# Side-chain replacements in a minibinder against a HicB-like antitoxin

The target is a bacterial protein containing the HicB-like antitoxin domain of a toxin-antitoxin system.

Target sequence: MLFIYPAIFHKENNSYWVEFPDLEGCQTYGDTLNETMEYAQEALAAYLLTLLEQNLTLAQPSDISSISHSSDSFATLVTCDINQYKDTKAVKKTLTIPAWLNERALAMNINFSQVLQEALLTKIQTK

Starting binder sequence: SREEVERLKAEYMRKLRAILADYKADMPNPDGKMSSLDIALKTARRMVAALVEYQAKLAEVLQ

Folding the sequences together gives this model.
């Protein structure tokens, strides 16, 4: 399910902060335009998923032409595909691994959750 | 009353600013234990909870 909402990108020095006029409290920031857009897409998805999770009404997106903004800012459209983000909240899994593997991983300060997520994503993508 | 409405709005705005400050502090993710999406979801849940609470209190005052 694709969602599109207008956002206002405020440029301050060499960084950005973003607000969504239709989604009160949905904000983010970034140090580059590319980073800021990525975070804006994530913030939008997170906000919409939270509303859906709680069975709350999604505000209709405003027409971007009706959005007023200062000369230090610009309005643009931000998209997210909510299906890409569904089931993204953390779920606890209890697993077992060989003791020798556990000891080596701990000695290397390996992040078990990160490694597991990366491995799962690789399996899903390689079909 | 108008005074109660303004008080509720001020309280809500204070909560919003606190939540955004926490978000900004979390986003560098110095431990590497949460993704940017995990932080965004945590923040969104707090924001929506604050908004729902504010709207419920406001509705009670304006009844």
């Amino acid at each position: 399910m694709l969602f599109i909402y207008p956002a206002i990108f405020h440029k301050e020095n060499n960084s950005y902060w973003v607000e969504f006029p239709d989604l009160e409290g949905c904000q983010t920031y970034g140090d580059t335009l590319n980073e800021t857009m990525e975070y804006a897409q994530e913030a939008l998805a997170a906000y919409l998923l939270t509303l859906l999770e709680q069975n709350l009404t999604l505000a209709q997106p405003s027409d971007i032409s009706s959005i007023s903004h200062s000369s230090d800012s610009f309005a643009t459209l931000v998209t997210c595909d909510i299906n890409q983000y569904k089931d993204t909240k953390a779920v606890k899994k209890t697993l077992t691994i060989p003791a020798w593997l556990n000891e080596r991983a701990l000695a290397m300060n390996i992040n078990f959750s990160q490694v597991l997520q990366e491995a799962l994503l690789t399996k899903i993508q390689t079909k | 009353s108008r005074e109660e409405v303004e008080r509720l709005k001020a309280e809500y705005m204070r909560k919003l600013r606190a939540i955004l400050a926490d978000y900004k502090a979390d986003m560098p993710n110095p431990d590497g234990k949460m993704s940017s999406l995990d932080i965004a979801l945590k923040t969104a849940r707090r924001m929506v909870a604050a908004l729902v609470e504010y709207q419920a209190k406001l509705a009670e005052v304006l009844q």

All structures and binding changes here are computed predictions, and none has been checked by measurement.

## R45N

The R45N mutant is assessed first, and its predicted binding is on par with that of the starting sequence. Arg45, in binder helix 2, forms a salt bridge with target Glu53, whereas the shorter, neutral Asn only grazes target Thr50 and Gln54. The salt bridge apparently adds little net benefit. The starting design remains the parent sequence.

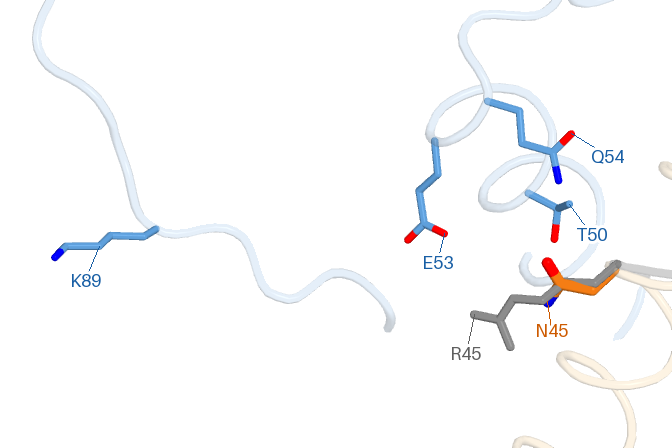
R45N beside target Thr50, Glu53 and Gln54, with the old side chain gray, the new one orange and target residues blue. Throughout, dashed lines are the polar contacts of just the one model drawn; a bond that most other predictions lack is treated as absent in the text.

## L37F

The L37F mutant is predicted to be a better binder than the parent sequence. Leu37 in helix 2 rests against target Tyr85. Phe keeps that contact, reaches target Glu42, Ala45 and Ala46, and makes a backbone hydrogen bond to Glu42. Binder Ala44 also picks up target Tyr47. The ring covers more of the target helix, though that need not be the cause of the gain. L37F is carried forward.

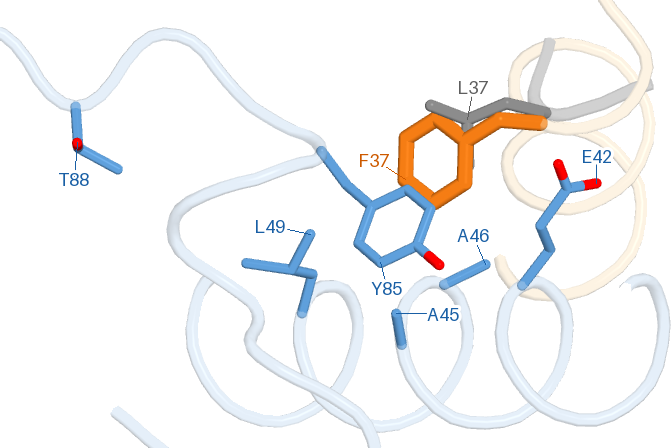
L37F among target Glu42, Ala45, Ala46 and Tyr85.

## K24R

Versus the parent sequence, K24R is expected to bind equally well. Lys24 in helix 1 lies against target Tyr29, and Arg does the same while adding a backbone hydrogen bond to it. A like-charge approach between binder Arg45 and target Lys86 also disappears. Either long, positive side chain seems adequate beside this ring, and Lys24 stays.

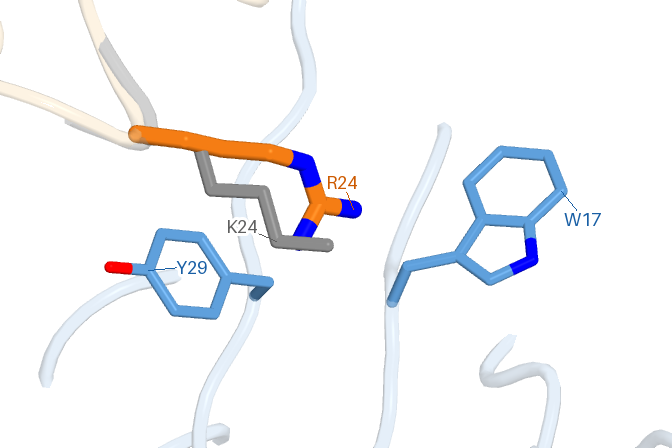
K24R near target Trp17 and Tyr29, with the old binder laid onto the new pose.

## P30E

For the P30E mutant, computed binding is level with that of the parent sequence. Position 30 lies in the binder's loop, where neither Pro nor Glu makes lasting contact with the target. That may be why added flexibility and a negative charge make no clear difference. Pro30 is retained.

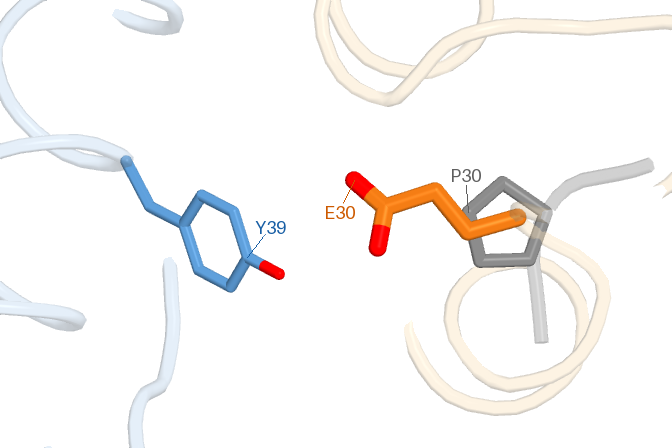
P30E shown with target Tyr39.

## K57E

The K57E mutant is modelled to be as good a binder as the parent sequence. This replacement reverses a charge in helix 2, at a site where neither side chain engages the target. Binder Arg45 is again no longer close to target Lys86, without evident benefit. The parent keeps Lys57.

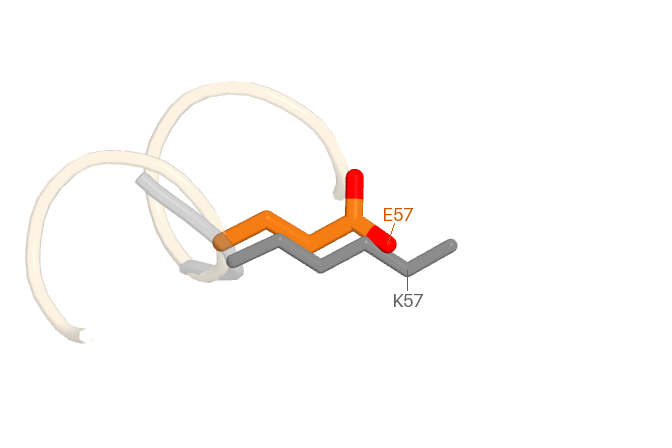
K57E, with no target residue close enough to be drawn.

## F37K

Compared with the parent sequence, F37K is predicted to be about an equally good binder. Lys keeps only target Tyr85, giving up the contacts of Phe with Glu42, Ala45 and Ala46. Elsewhere, binder Ala40 meets target Glu42, binder Tyr12 loses a hydrogen bond to target Glu24, and binder Arg45 separates from target Lys86. These shifts may offset one another, but the tie suggests that coverage alone does not explain L37F. Phe37 stays.

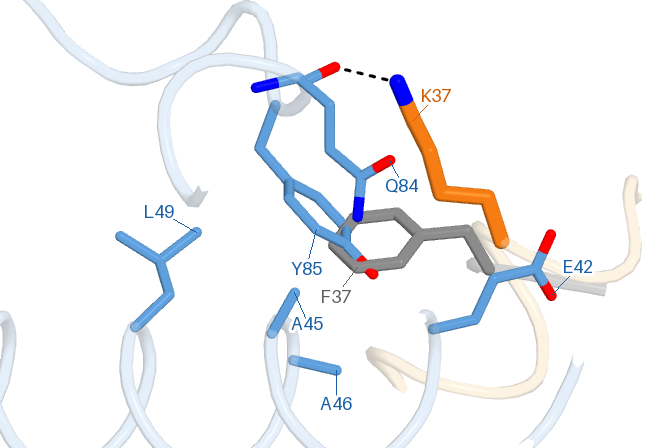
F37K with target Glu42, Ala45, Ala46 and Tyr85.

## L41F

With L41F, modelled binding is on par with that of the parent sequence. Leu41 in helix 2 touches target Ala46, and Phe extends this to target Leu49 and Thr50. The like-charge approach of binder Arg45 to target Lys86 is also absent. There appears to be room for a ring, but the wider contact brings no clear advantage, and Leu41 is kept.

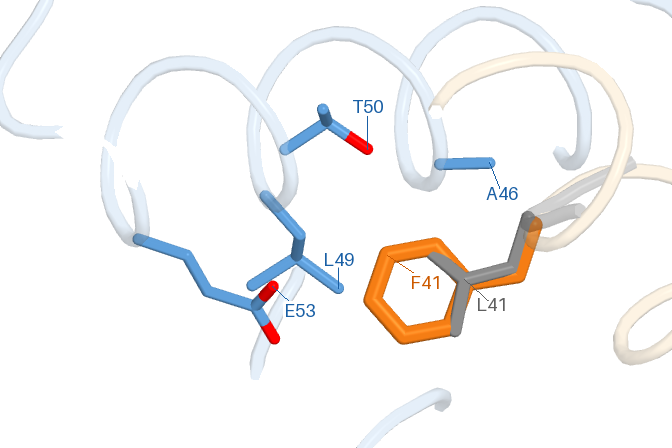
L41F alongside target Ala46, Leu49, Thr50 and Glu53.

## M27Q

The M27Q mutant is expected to bind the target as well as the parent sequence does. Met27 in helix 1 leans on target Tyr39. Gln keeps that contact, hydrogen bonds to the same tyrosine and reaches target Tyr29. Binder Ala40 takes over from Phe37 in packing against target Glu42, while binder Ser36 loses target Tyr39 and binder Tyr12 loses its hydrogen bond to target Glu24. Gains and losses plausibly cancel, and Met27 remains.

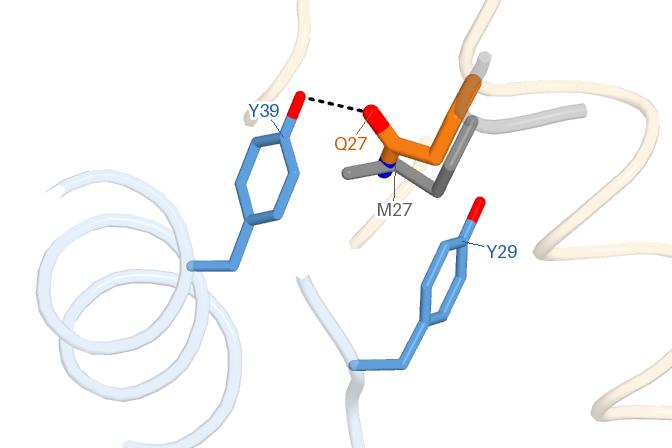
M27Q next to target Tyr29 and Tyr39.

## M47Q

Versus the parent sequence, M47Q is predicted to be the stronger binder. Met47 in helix 2 sits against target Gly25. Gln preserves that contact, hydrogen bonds to the backbone of target Gly25 and Gln27, and touches target Tyr47. An amide can satisfy exposed backbone groups far better than a thioether of similar length, which probably contributes.

The surroundings shift too. Binder Leu16, Leu20 and Ala40 gain contacts with target Gly25, Thr28 and Glu42, respectively, while binder Tyr12 loses its hydrogen bond to target Glu24 and binder Ser36 leaves target Tyr39. M47Q joins L37F in the parent sequence.

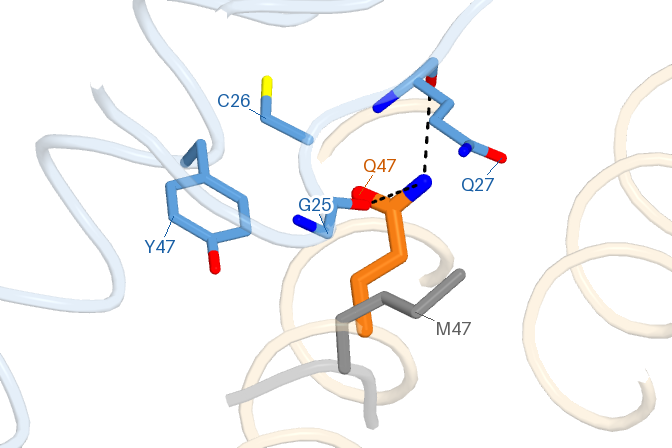
M47Q with target Gly25, Cys26, Gln27 and Tyr47.

## F37N

In the case of F37N, computed binding roughly matches that of the parent sequence. The small, polar Asn holds on to target Tyr85 but loses Glu42, Ala45 and Ala46. Since Leu, Lys and Asn all touch only Tyr85, the contacts do not explain why Phe improves on Leu yet ties with the other two. Phe37 is retained.

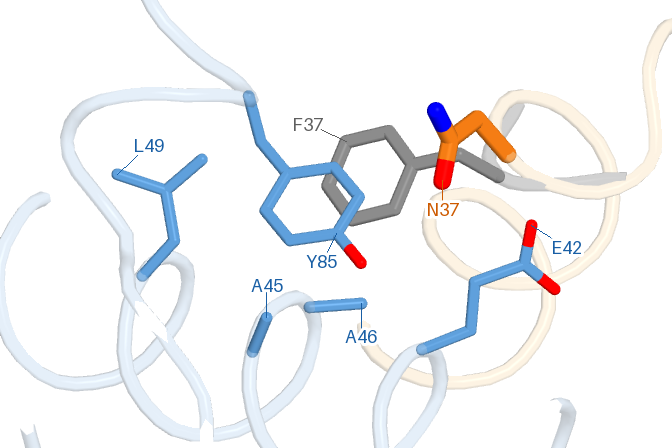
F37N near target Glu42, Ala45, Ala46 and Tyr85.

## D38E

The D38E mutant is predicted to be as good a binder as the parent sequence. The replacement lengthens an acidic side chain in helix 2 by one methylene. Neither version has a persistent partner on the target, which is consistent with the tie. Asp38 stays.

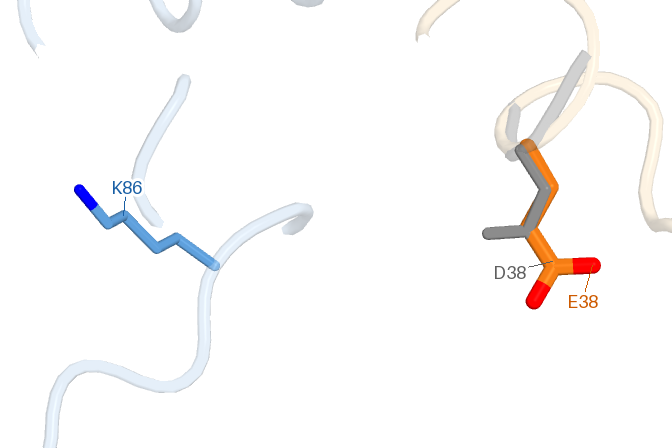
D38E shown with target Lys86.

## Y12S

Set against the parent sequence, Y12S is expected to be the weaker binder. Tyr12 in helix 1 lies against Glu24 in a target loop, and Ser makes no stable contact. The parent already lacks a hydrogen bond between these residues, so the likely cost is the lost reach and packing surface of the ring. Tyr12 is kept.

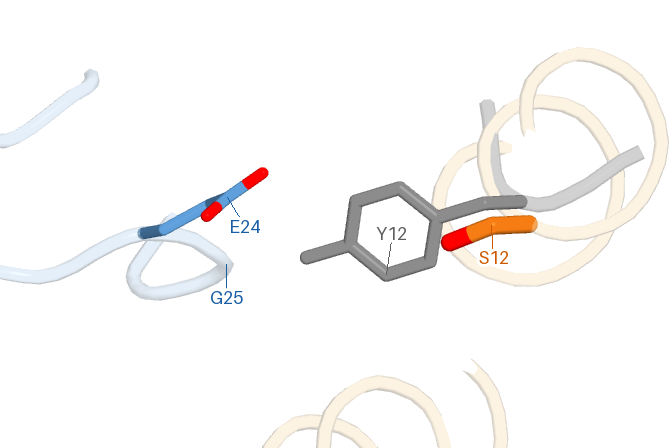
Y12S beside target Glu24 and Gly25.

## A40V

For A40V, predicted binding is weaker than that of the parent sequence. Both Ala and Val at this helix 2 position touch target Glu42, but the mutant loses the hydrogen bond from binder Ser36 to that glutamate. The branched Val may crowd Glu42 out of position, and it also suits a helix less well than Ala. The replacement is dropped.

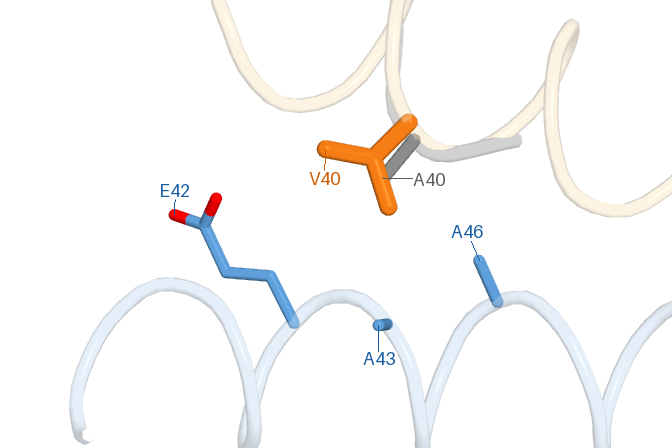
A40V facing target Glu42, Ala43 and Ala46.

## A44M

The A44M mutant is modelled as a worse binder than the parent sequence. Ala44 in helix 2 nestles against target Ala46 and Tyr47. Met additionally reaches target Cys26 and Ala43, and binder Lys24 and Met27 gain interactions with target Tyr29.

In exchange, binder Gln47 loses its hydrogen bond to the backbone of target Gln27, and binder Leu20 and Ala40 lose target Thr28 and Glu42, respectively. The longer side chain seems to find space at the expense of its neighbours. Ala44 stays.

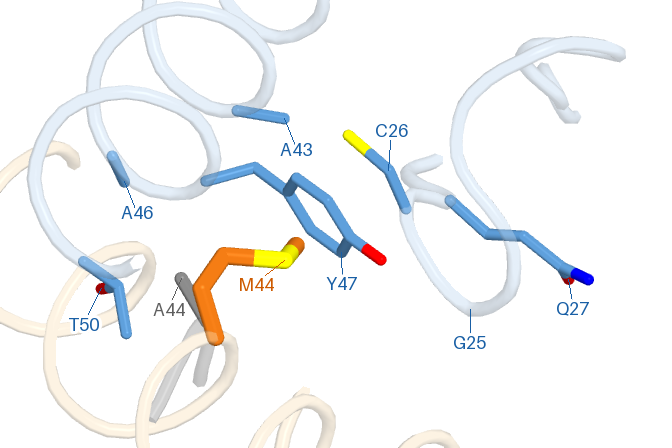
A44M among target Cys26, Ala43, Ala46 and Tyr47.

## Q47R

Relative to the parent sequence, Q47R is predicted to be the weaker binder. Arg still hydrogen bonds to the backbone of target Gly25 and Gln27, but trades packing against target Tyr47 for Gln27. Binder Leu16 loses target Gly25 and binder Leu20 loses target Gln27 and Thr28, although binder Tyr12 regains its hydrogen bond to target Glu24. The backbone bonds thus appear insufficient if a bulkier, charged group displaces the helix 1 leucines. Gln47 is retained.

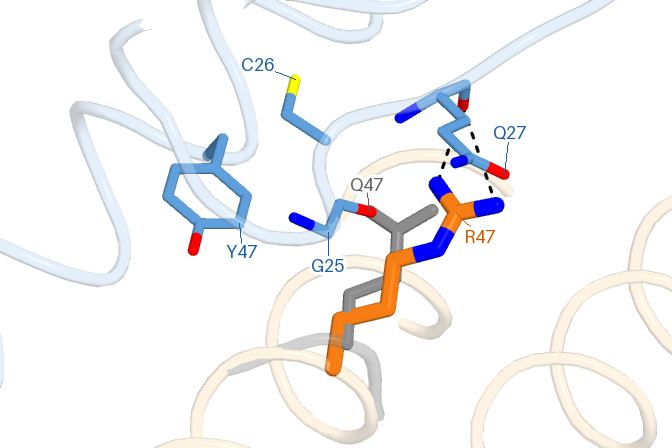
Q47R with target Gly25, Cys26, Gln27 and Tyr47.

## P28A

With P28A, computed binding is stronger than that of the parent sequence. Neither Pro nor Ala at this helix 1 position holds a contact with the target, so contacts do not explain the result. Proline lacks the backbone NH needed for helical hydrogen bonding, and Ala may steady the stretch carrying binder Tyr23, Lys24 and Met27. P28A is carried forward.

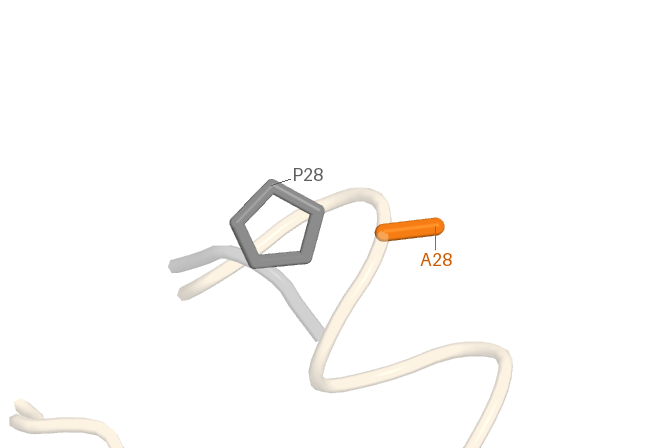
P28A with the old binder laid onto the new pose and no target residue near enough to be drawn.

## R45W

The R45W mutant is expected to be about as good a binder as the parent sequence. Trp gives up the salt bridge to target Glu53 and lies against target Thr50, Gln54, Gln114, Gln117, Glu118 and Leu121. Target Gln125 also gains a contact with binder Met34 and a hydrogen bond with binder Lys42. The broader footprint yields no clear gain, and Arg45 remains.

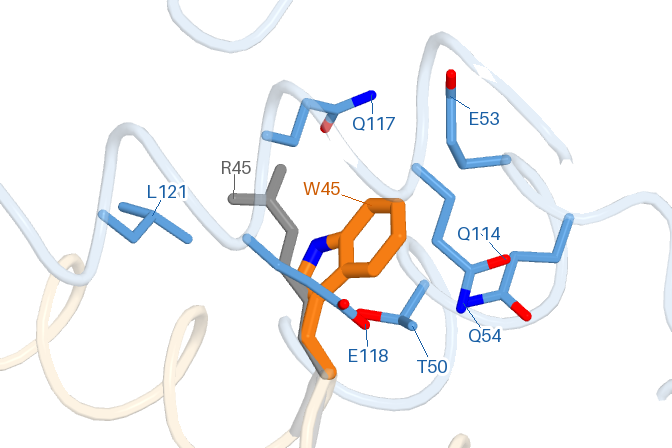
R45W near target Thr50, Glu53, Gln54, Gln114 and Leu121, with the old binder laid onto the new pose.

## The resulting design

The best design overall carries P28A, L37F and M47Q. It is predicted to bind far better than the starting sequence, and its interface is modelled with confidence.

Final binder sequence: SREEVERLKAEYMRKLRAILADYKADMANPDGKMSSFDIALKTARRQVAALVEYQAKLAEVLQ

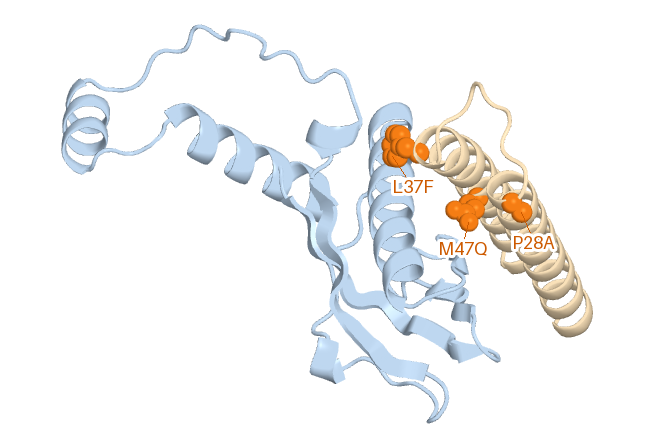
The whole final complex, with the target pale blue, the binder pale orange and the side chains from P28A, L37F and M47Q as orange spheres.

## What this target wants from a binder

Along the target's loop and strand from Glu24 to Tyr29, the predictions favor packing by binder helix 1. Binder position 12 prefers a large side chain such as Tyr over Ser. Binder Leu16, Leu20 and Tyr23 line the same stretch, though they are not varied here. From helix 2, Gln47 is favored over Met and Arg, apparently because it bonds to the target backbone while leaving those leucines in contact.

Against the target helix around Glu42 to Tyr47, the predictions favor small residues at binder positions 40 and 44. Around them, binder Ser36 hydrogen bonds to target Glu42, and binder Leu41 and Val48 supply nonpolar contact. Phe is preferred to Leu at binder position 37, but Lys and Asn do about as well as Phe, so a ring is not essential. Off the interface, Ala is favored over Pro at binder position 28.

Binder positions 24, 27, 30, 38, 41, 45 and 57 tolerate the replacements tried without a predicted gain. The changes to avoid are trimming Tyr12, enlarging Ala40 or Ala44, and putting Arg in place of Gln47. Extra contacts alone are a poor guide, so check what each replacement costs the residues around it.